Side-chain changes in a minibinder directed at FliL

The target was the flagellar protein FliL from Oleomonas cavernae.

Target sequence: MGMLDSLLGASSEEEAHAAAEAEAAQHAPDPVFYDLPDMLVNLQTTGTRAAYLKIKLALQFSDPAVTPVLQKLQPRLVDSFQIYLRELRLSDLEGSAGVMRLKEELLARANQLMAPAVIDDVLFKEMLVQ

Starting binder sequence: SAEEFARRIEELVRRLVAKYPRAQIALIKPGGKLRFFIINKNKKLIQVDVDPENEIIILSDAENPSGEEVSEEELEEAVERFLEER

Predicted starting complex, target first:
């Protein structure tokens, strides 16, 4: 019995929970998404192999009034993100905990800059480390 | 070939993720192997490790971090279900 079986097989209880969540989502405000320009940075490495990060992010928020604020602040936000991203090491991104920590840190930086506007999430639409 | 296998799996995963607006993906390519982190709308994460030379795919998560070997078809079904998760 493994993770594959639980992902492929749904129980009646899980189906009931899914229906309840679907109904709640129908009544929730629609999220707003804002795409940021692609970013490419060289990663800190030890040794001779070059490594780089290509990342495409979207910001998620609830209030459409945030959009014009983001449009105004986007250059500062991207700059703040790039400063942090340049400090990453390849080893920071090889595990799930490191990837989730990166996501949390970008969200925190976005909210520091955007306050009192609120960003709900930072989504990895694409993240490639090569 | 190993390169064709890797490309095929990467294209499969990217195609599945593209169907779901809230899905997130990170791909780490150490030494010709692939490691995907896929995050669903509920912020849960699964990991996919691909060894293209041996055509091995390992699917894992926090509850089963050692993971299980899956076929390409099983990977597609598992990722689709994970991304449809309510």
């Amino acid at each position: 019995m493994g993770m594959l079986d639980s992902l492929l097989g749904a129980s009646s209880e899980e189906e009931a929970h899914a229906a309840a969540e679907a109904e709640a989502a129908q009544h929730a405000p629609d999220p707003v998404f804002y795409d940021l320009p692609d970013m490419l940075v060289n990663l800190q490495t030890t040794g001779t192999r070059a490594a780089y990060l290509k990342i495409k992010l979207a910001l998620q928020f609830s209030d459409p009034a945030v959009t014009p604020v983001l449009q105004k602040l986007q250059p500062r936000l991207v700059d703040s993100f790039q400063i942090y991203l340049r400090e990453l090491r390849l080893s920071d991104l090889e595990g799930s905990a490191g990837v989730m920590r990166l996501k949390e840190e970008l969200l925190a930086r976005a909210n520091q800059l955007m306050a009192p506007a609120v960003i709900d999430d930072v989504l990895f639409k694409e993240m490639l480390v090569q | 070939s190993a390169e064709e296998f890797a490309r095929r799996i990467e294209e499969l995963v990217r195609r599945l993720v593209a169907k779901y607006p809230r899905a997130q993906i990170a791909l780490i390519k150490p030494g010709g192997k692939l490691r995907f982190f896929i995050i669903n709308k509920n912020k849960k994460l699964i990991q996919v490790d691909v060894d293209p030379e041996n055509e091995i795919i390992i699917l894992s998560d926090a509850e089963n971090p050692s993971g299980e070997e899956v076929s390409e078809e099983e990977l597609e079904e598992a990722v689709e279900r994970f991304l449809e998760e309510r």

All structures and binding outcomes described here were computed, and none was measured experimentally.

The first design changed lysine 29 to aspartate in the binder's first strand, where the lysine lay against target Leu128 and Gln130 and formed a backbone hydrogen bond with Val129. The variant's predicted grip on the target loosened. Aspartate kept the backbone bond but lost both side-chain contacts, probably for want of lysine's long hydrocarbon stem. The starting design remained the current lead.

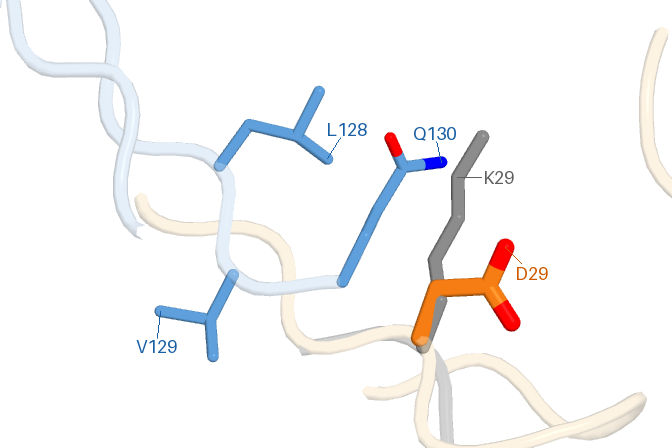
Lysine 29 to aspartate beside Leu128, Val129 and Gln130, with the old side chain gray, the new one orange and target residues blue. Dashes in these pictures mark polar contacts in a single prediction; the text goes by what most predictions agree on, which may be fewer bonds.

The next design changed the neighbouring proline 30 to lysine. The proline had no steady contact with the target. Per the model, the change probably enhanced recognition. The lysine formed a salt bridge with target Glu94, suggesting that a long, positive side chain could reach an acidic partner unavailable to proline. This design became the current lead.

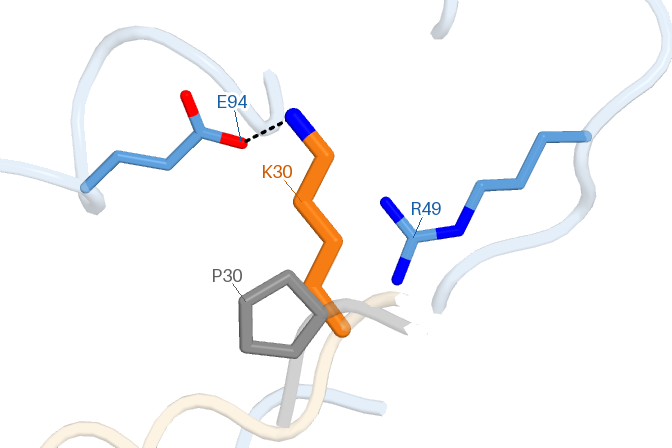
Proline 30 to lysine, with target Arg49 and Glu94.

In the binder's third strand, leucine 45 to methionine replaced a residue resting on Ser96 and Met100 of a target helix. The change spared predicted affinity and was not retained. Methionine also reached Val99, but binder Ile39 lost contact with Met100, so the hydrophobic packing may simply have been redistributed.

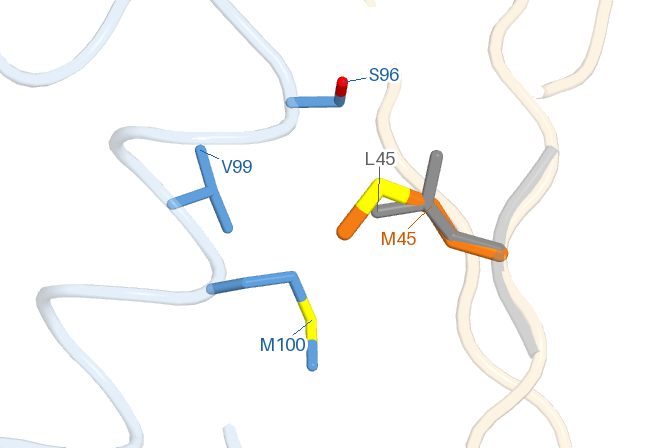
Leucine 45 to methionine, with target Ser96, Val99 and Met100.

Lysine 43 to arginine altered a residue in the same strand that only grazed target Met100, Asp120 and Asp121. The modelled complex seemed just as tightly bound, and the current lead stood. Arginine merely brushed Met100 and Asp121, so exchanging these positive side chains apparently mattered little.

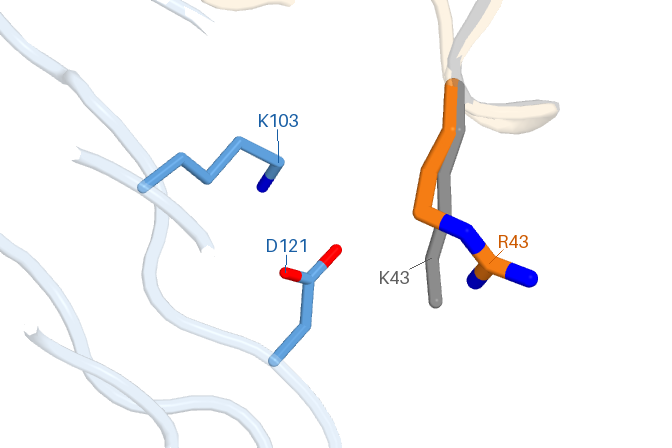
Lysine 43 to arginine near target Lys103 and Asp121, with the old binder superimposed on the new pose.

Isoleucine 46 to methionine changed a third-strand residue with no stable target contact. The variant was predicted to bind no differently from the current lead and was set aside. Methionine likewise found no partner, which probably explains the indifference, although binder Arg22 lost contact with target Phe33.

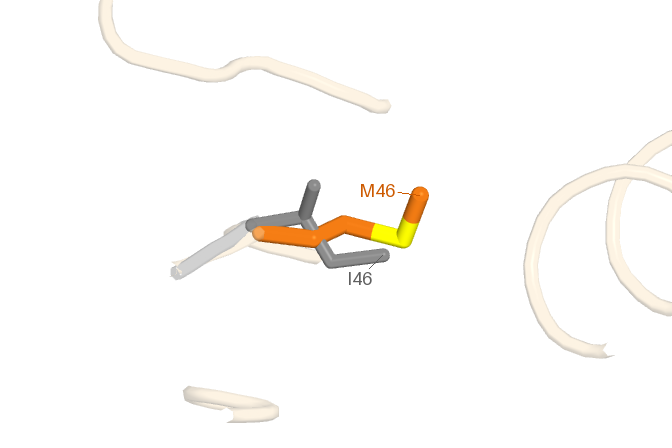
Isoleucine 46 to methionine, with no target residue close enough to be drawn.

Back in the first strand, alanine 26 to serine added a hydroxyl to a small residue nestled against target Met127. The variant's computed grip loosened, and alanine was kept. Serine still touched Met127, and binder Ile28 gained contact with Glu94. A plausible cost was placing a polar group in a close, hydrophobic setting without a hydrogen-bond partner on the target.

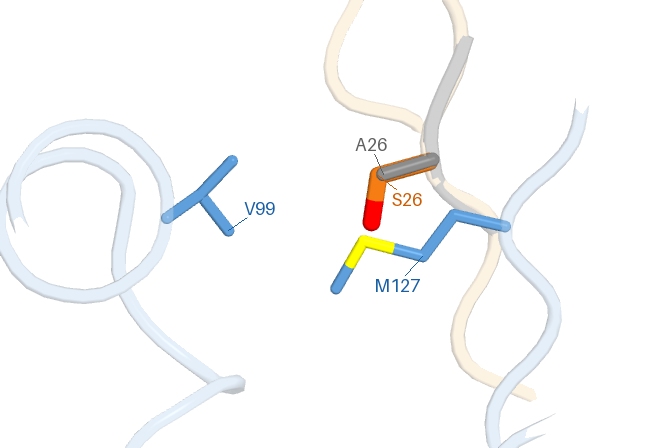
Alanine 26 to serine, with target Val99 and Met127.

Lysine 29 to glutamate again replaced the side chain lying along target Leu128 and Gln130. According to the model, this probably impaired recognition, and the current lead was unchanged. Glutamate preserved the backbone bond to Val129 and formed a hydrogen bond with Gln130, but missed Leu128. The polar bond apparently could not replace the lost packing, and the reversed charge may also have contributed.

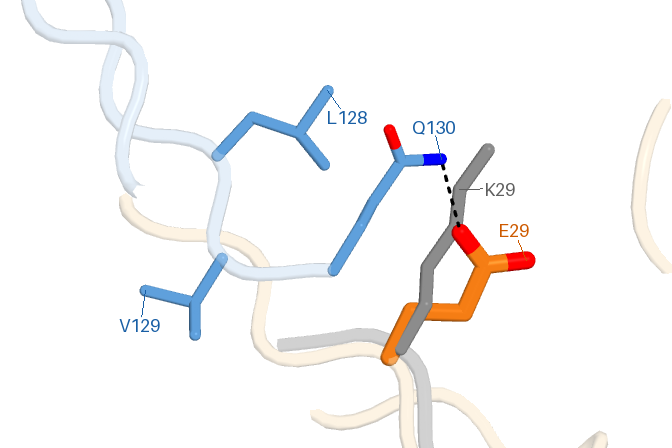
Lysine 29 to glutamate, with target Leu128, Val129 and Gln130.

In the second strand, isoleucine 39 to glutamine changed a residue in contact with target Met100. This severely compromised predicted affinity and was discarded. Glutamine only skimmed Met100 and Lys103, and binder Phe37 lost contact with Glu94, although binder Lys43 gained a salt bridge with Asp121. The target helix seemed to need a hydrophobic partner here, a role for which an amide is poorly suited.

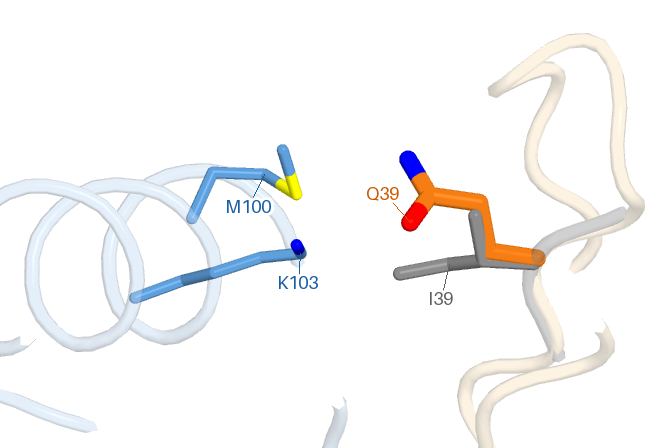
Isoleucine 39 to glutamine near target Met100 and Lys103, with the old binder superimposed on the new pose.

Isoleucine 28 to valine shortened a first-strand side chain that met target Val129. The predicted complex seemed as tightly bound as before, and the change was not carried forward. Valine maintained the contact, suggesting that either branched hydrophobic residue sufficed.

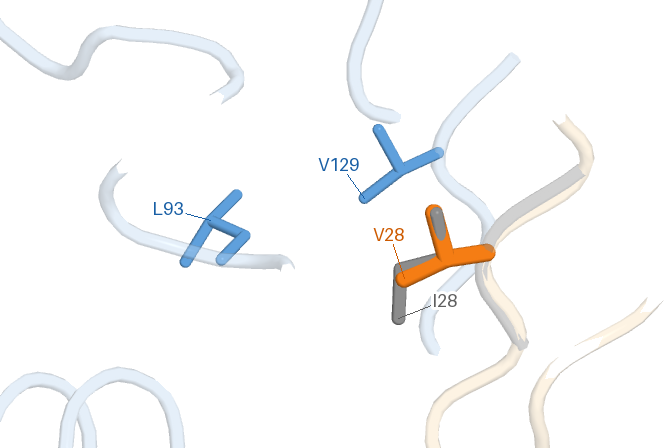
Isoleucine 28 to valine, with target Leu93 and Val129.

Arginine 14 to glutamate reversed a charge in the binder's first helix, where arginine formed a salt bridge with target Glu126. In the prediction, the variant was probably no different a binder from the current lead, which stayed in place. Glutamate made no steady target contact. The lost bridge had evidently contributed little, perhaps because water competes well for charges at an interface's edge.

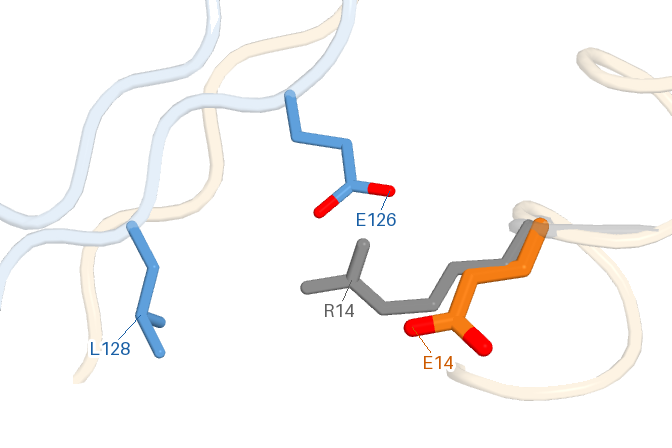
Arginine 14 to glutamate, with target Glu126 and Leu128.

Proline 21 to valine altered a binder loop residue whose backbone formed a hydrogen bond with target Lys125. The modelled grip neither tightened nor loosened, and proline was kept. Valine preserved the bond and added contact with target Phe33, which appeared too peripheral to matter.

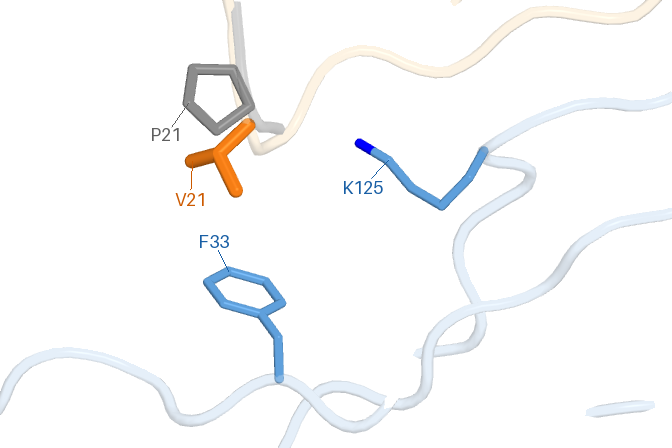
Proline 21 to valine, with target Phe33 and Lys125.

Alanine 26 to asparagine revisited the small residue facing target Met127. By the model's estimate, recognition was greatly impaired, and the change was dropped. Asparagine touched Phe124 as well as Met127. Together with the serine result, this suggested a confined, nonpolar site that grew less accommodating as the polar side chain grew larger.

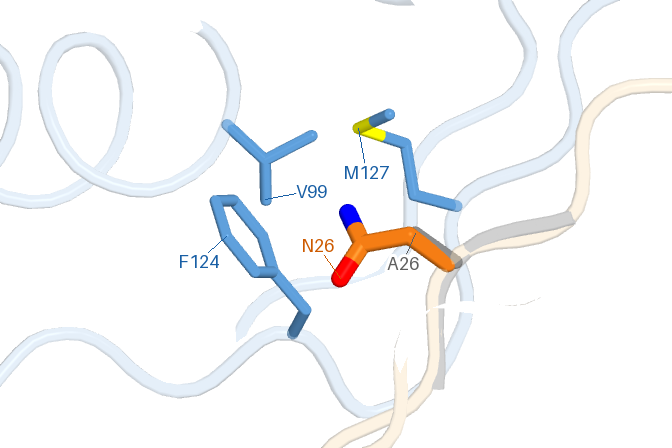
Alanine 26 to asparagine, with target Val99, Phe124 and Met127.

Proline 21 to glutamate placed a charge at the loop position bonded through its backbone to target Lys125. Predicted affinity was spared, and the current lead remained. Like valine, glutamate kept that bond and touched Phe33. Such dissimilar residues were probably interchangeable because the useful interaction belonged to the backbone.

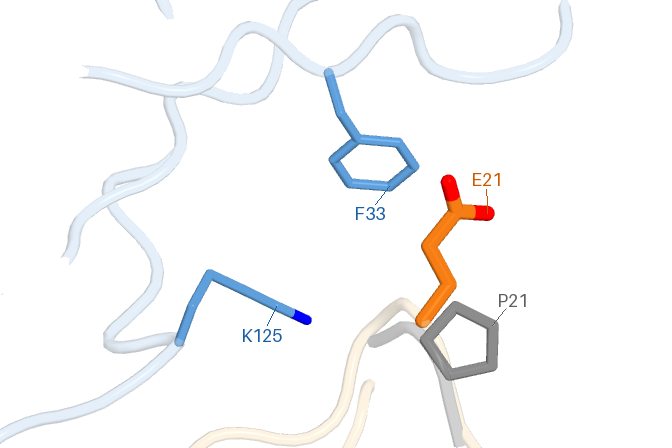
Proline 21 to glutamate, with target Phe33 and Lys125.

Phenylalanine 37 to tryptophan enlarged a second-strand ring that covered target Glu94, Gly95, Ser96 and Val99. The computed complex seemed more loosely bound, so phenylalanine stayed. Tryptophan touched the same residues, while binder Lys43 gained a salt bridge with Asp121 and binder Arg22 lost contact with Pro31. These contacts did not clearly explain the result, though the larger ring may have shifted the binder.

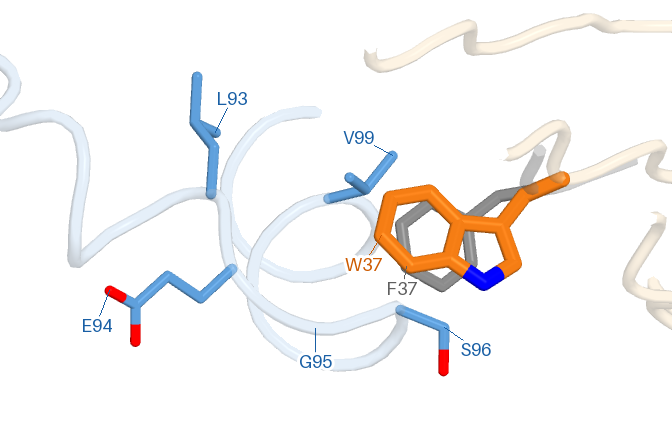
Phenylalanine 37 to tryptophan, with target Leu93, Glu94, Gly95, Ser96 and Val99.

Lysine 29 to tryptophan put an aromatic ring in place of the chain lying against target Leu128 and Gln130. The variant was predicted to be a weaker binder than the current lead and was not kept. Tryptophan retained the Val129 backbone bond and touched Gln130, but not Leu128. All three replacements had lost both that contact and the positive charge, so either could have underlain the preference for lysine.

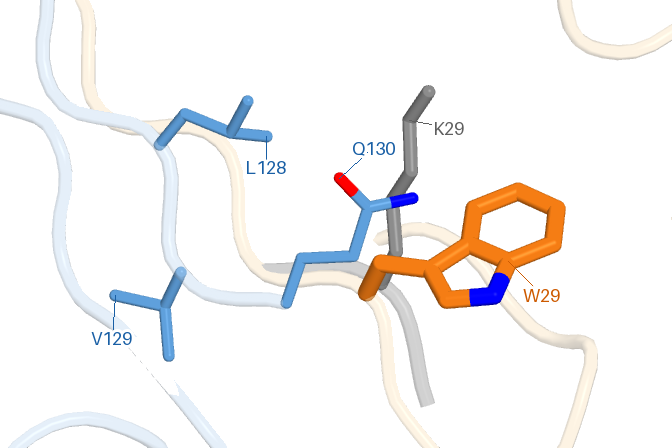
Lysine 29 to tryptophan, with target Leu128, Val129 and Gln130.

Glutamine 24 to serine shortened a first-strand residue that touched target Leu123 and Phe124 and formed hydrogen bonds with Lys103 and the Phe124 backbone. The predicted grip tightened, and this design became the current lead. Serine kept only the interactions with Phe124. Elsewhere, binder Pro21 gained contact with Phe33, while the binder lost Arg14's salt bridge, Arg22's contact with Pro31 and Ile25's backbone bond to Met127. The contacts alone did not explain the gain, but a smaller residue may have let the strand settle more comfortably.

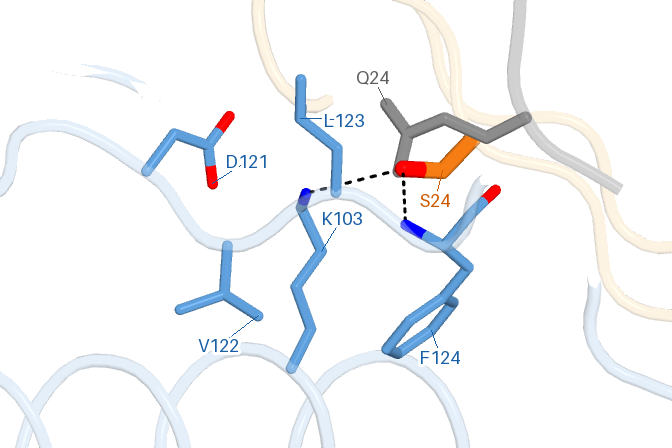
Glutamine 24 to serine, with target Lys103, Asp121, Val122, Leu123 and Phe124.

Arginine 22 to serine changed a binder loop residue leaning on target Phe33. Per the model, recognition probably remained intact, and arginine was retained. Serine gave up Phe33 and formed a hydrogen bond with target Gln60, apparently trading one modest interaction for another.

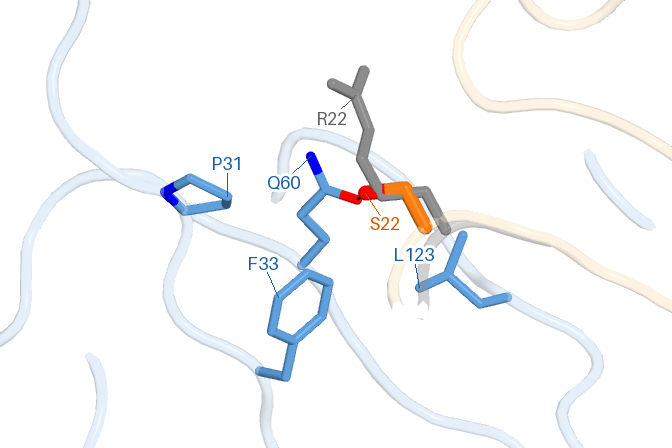
Arginine 22 to serine, with target Pro31, Phe33, Gln60 and Leu123.

Leucine 45 to isoleucine reshaped the side chain resting on target Ser96 and Met100. The change spared computed affinity and was not adopted. Isoleucine also reached Val99, and binder Ile39 gained contact with Phe124. As with methionine, a hydrophobic residue of similar size seemed to serve equally well.

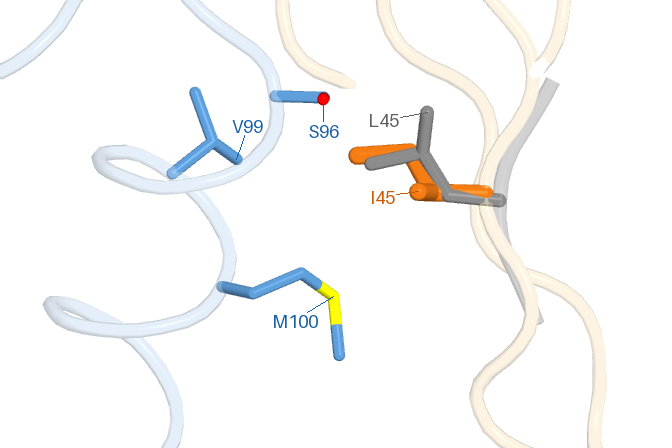
Leucine 45 to isoleucine, with target Ser96, Val99 and Met100.

The best design overall carried proline 30 to lysine and glutamine 24 to serine. It was predicted to bind far better than the starting design, through a confidently modelled interface.

Final binder sequence: SAEEFARRIEELVRRLVAKYPRASIALIKKGGKLRFFIINKNKKLIQVDVDPENEIIILSDAENPSGEEVSEEELEEAVERFLEER

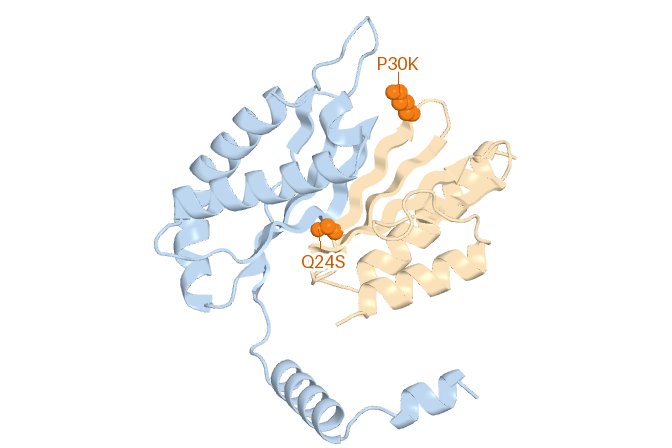
The final complex, with the target pale blue, the binder pale orange and the side chains that differ from the start as orange spheres.

The predictions favored a binder whose first strand paired, through the backbones of Ile25 and Leu27, with the target strand running from Phe124 to Val129. Along that binder strand they preferred a small serine at 24, a compact nonpolar alanine at 26, isoleucine or valine at 28, lysine at 29 against target Leu128 and Gln130, and lysine at 30 to meet target Glu94. Facing the target helix around Val99 and Met100, they favored phenylalanine at 37, hydrophobic isoleucine at 39 and a medium-sized hydrophobic residue at 45. Binder positions 14, 21, 22, 43 and 46 tolerated the changes tried. The predictions argued most strongly against asparagine at 26 and glutamine at 39, and also against serine at 26, tryptophan at 37, and acidic residues or tryptophan at 29.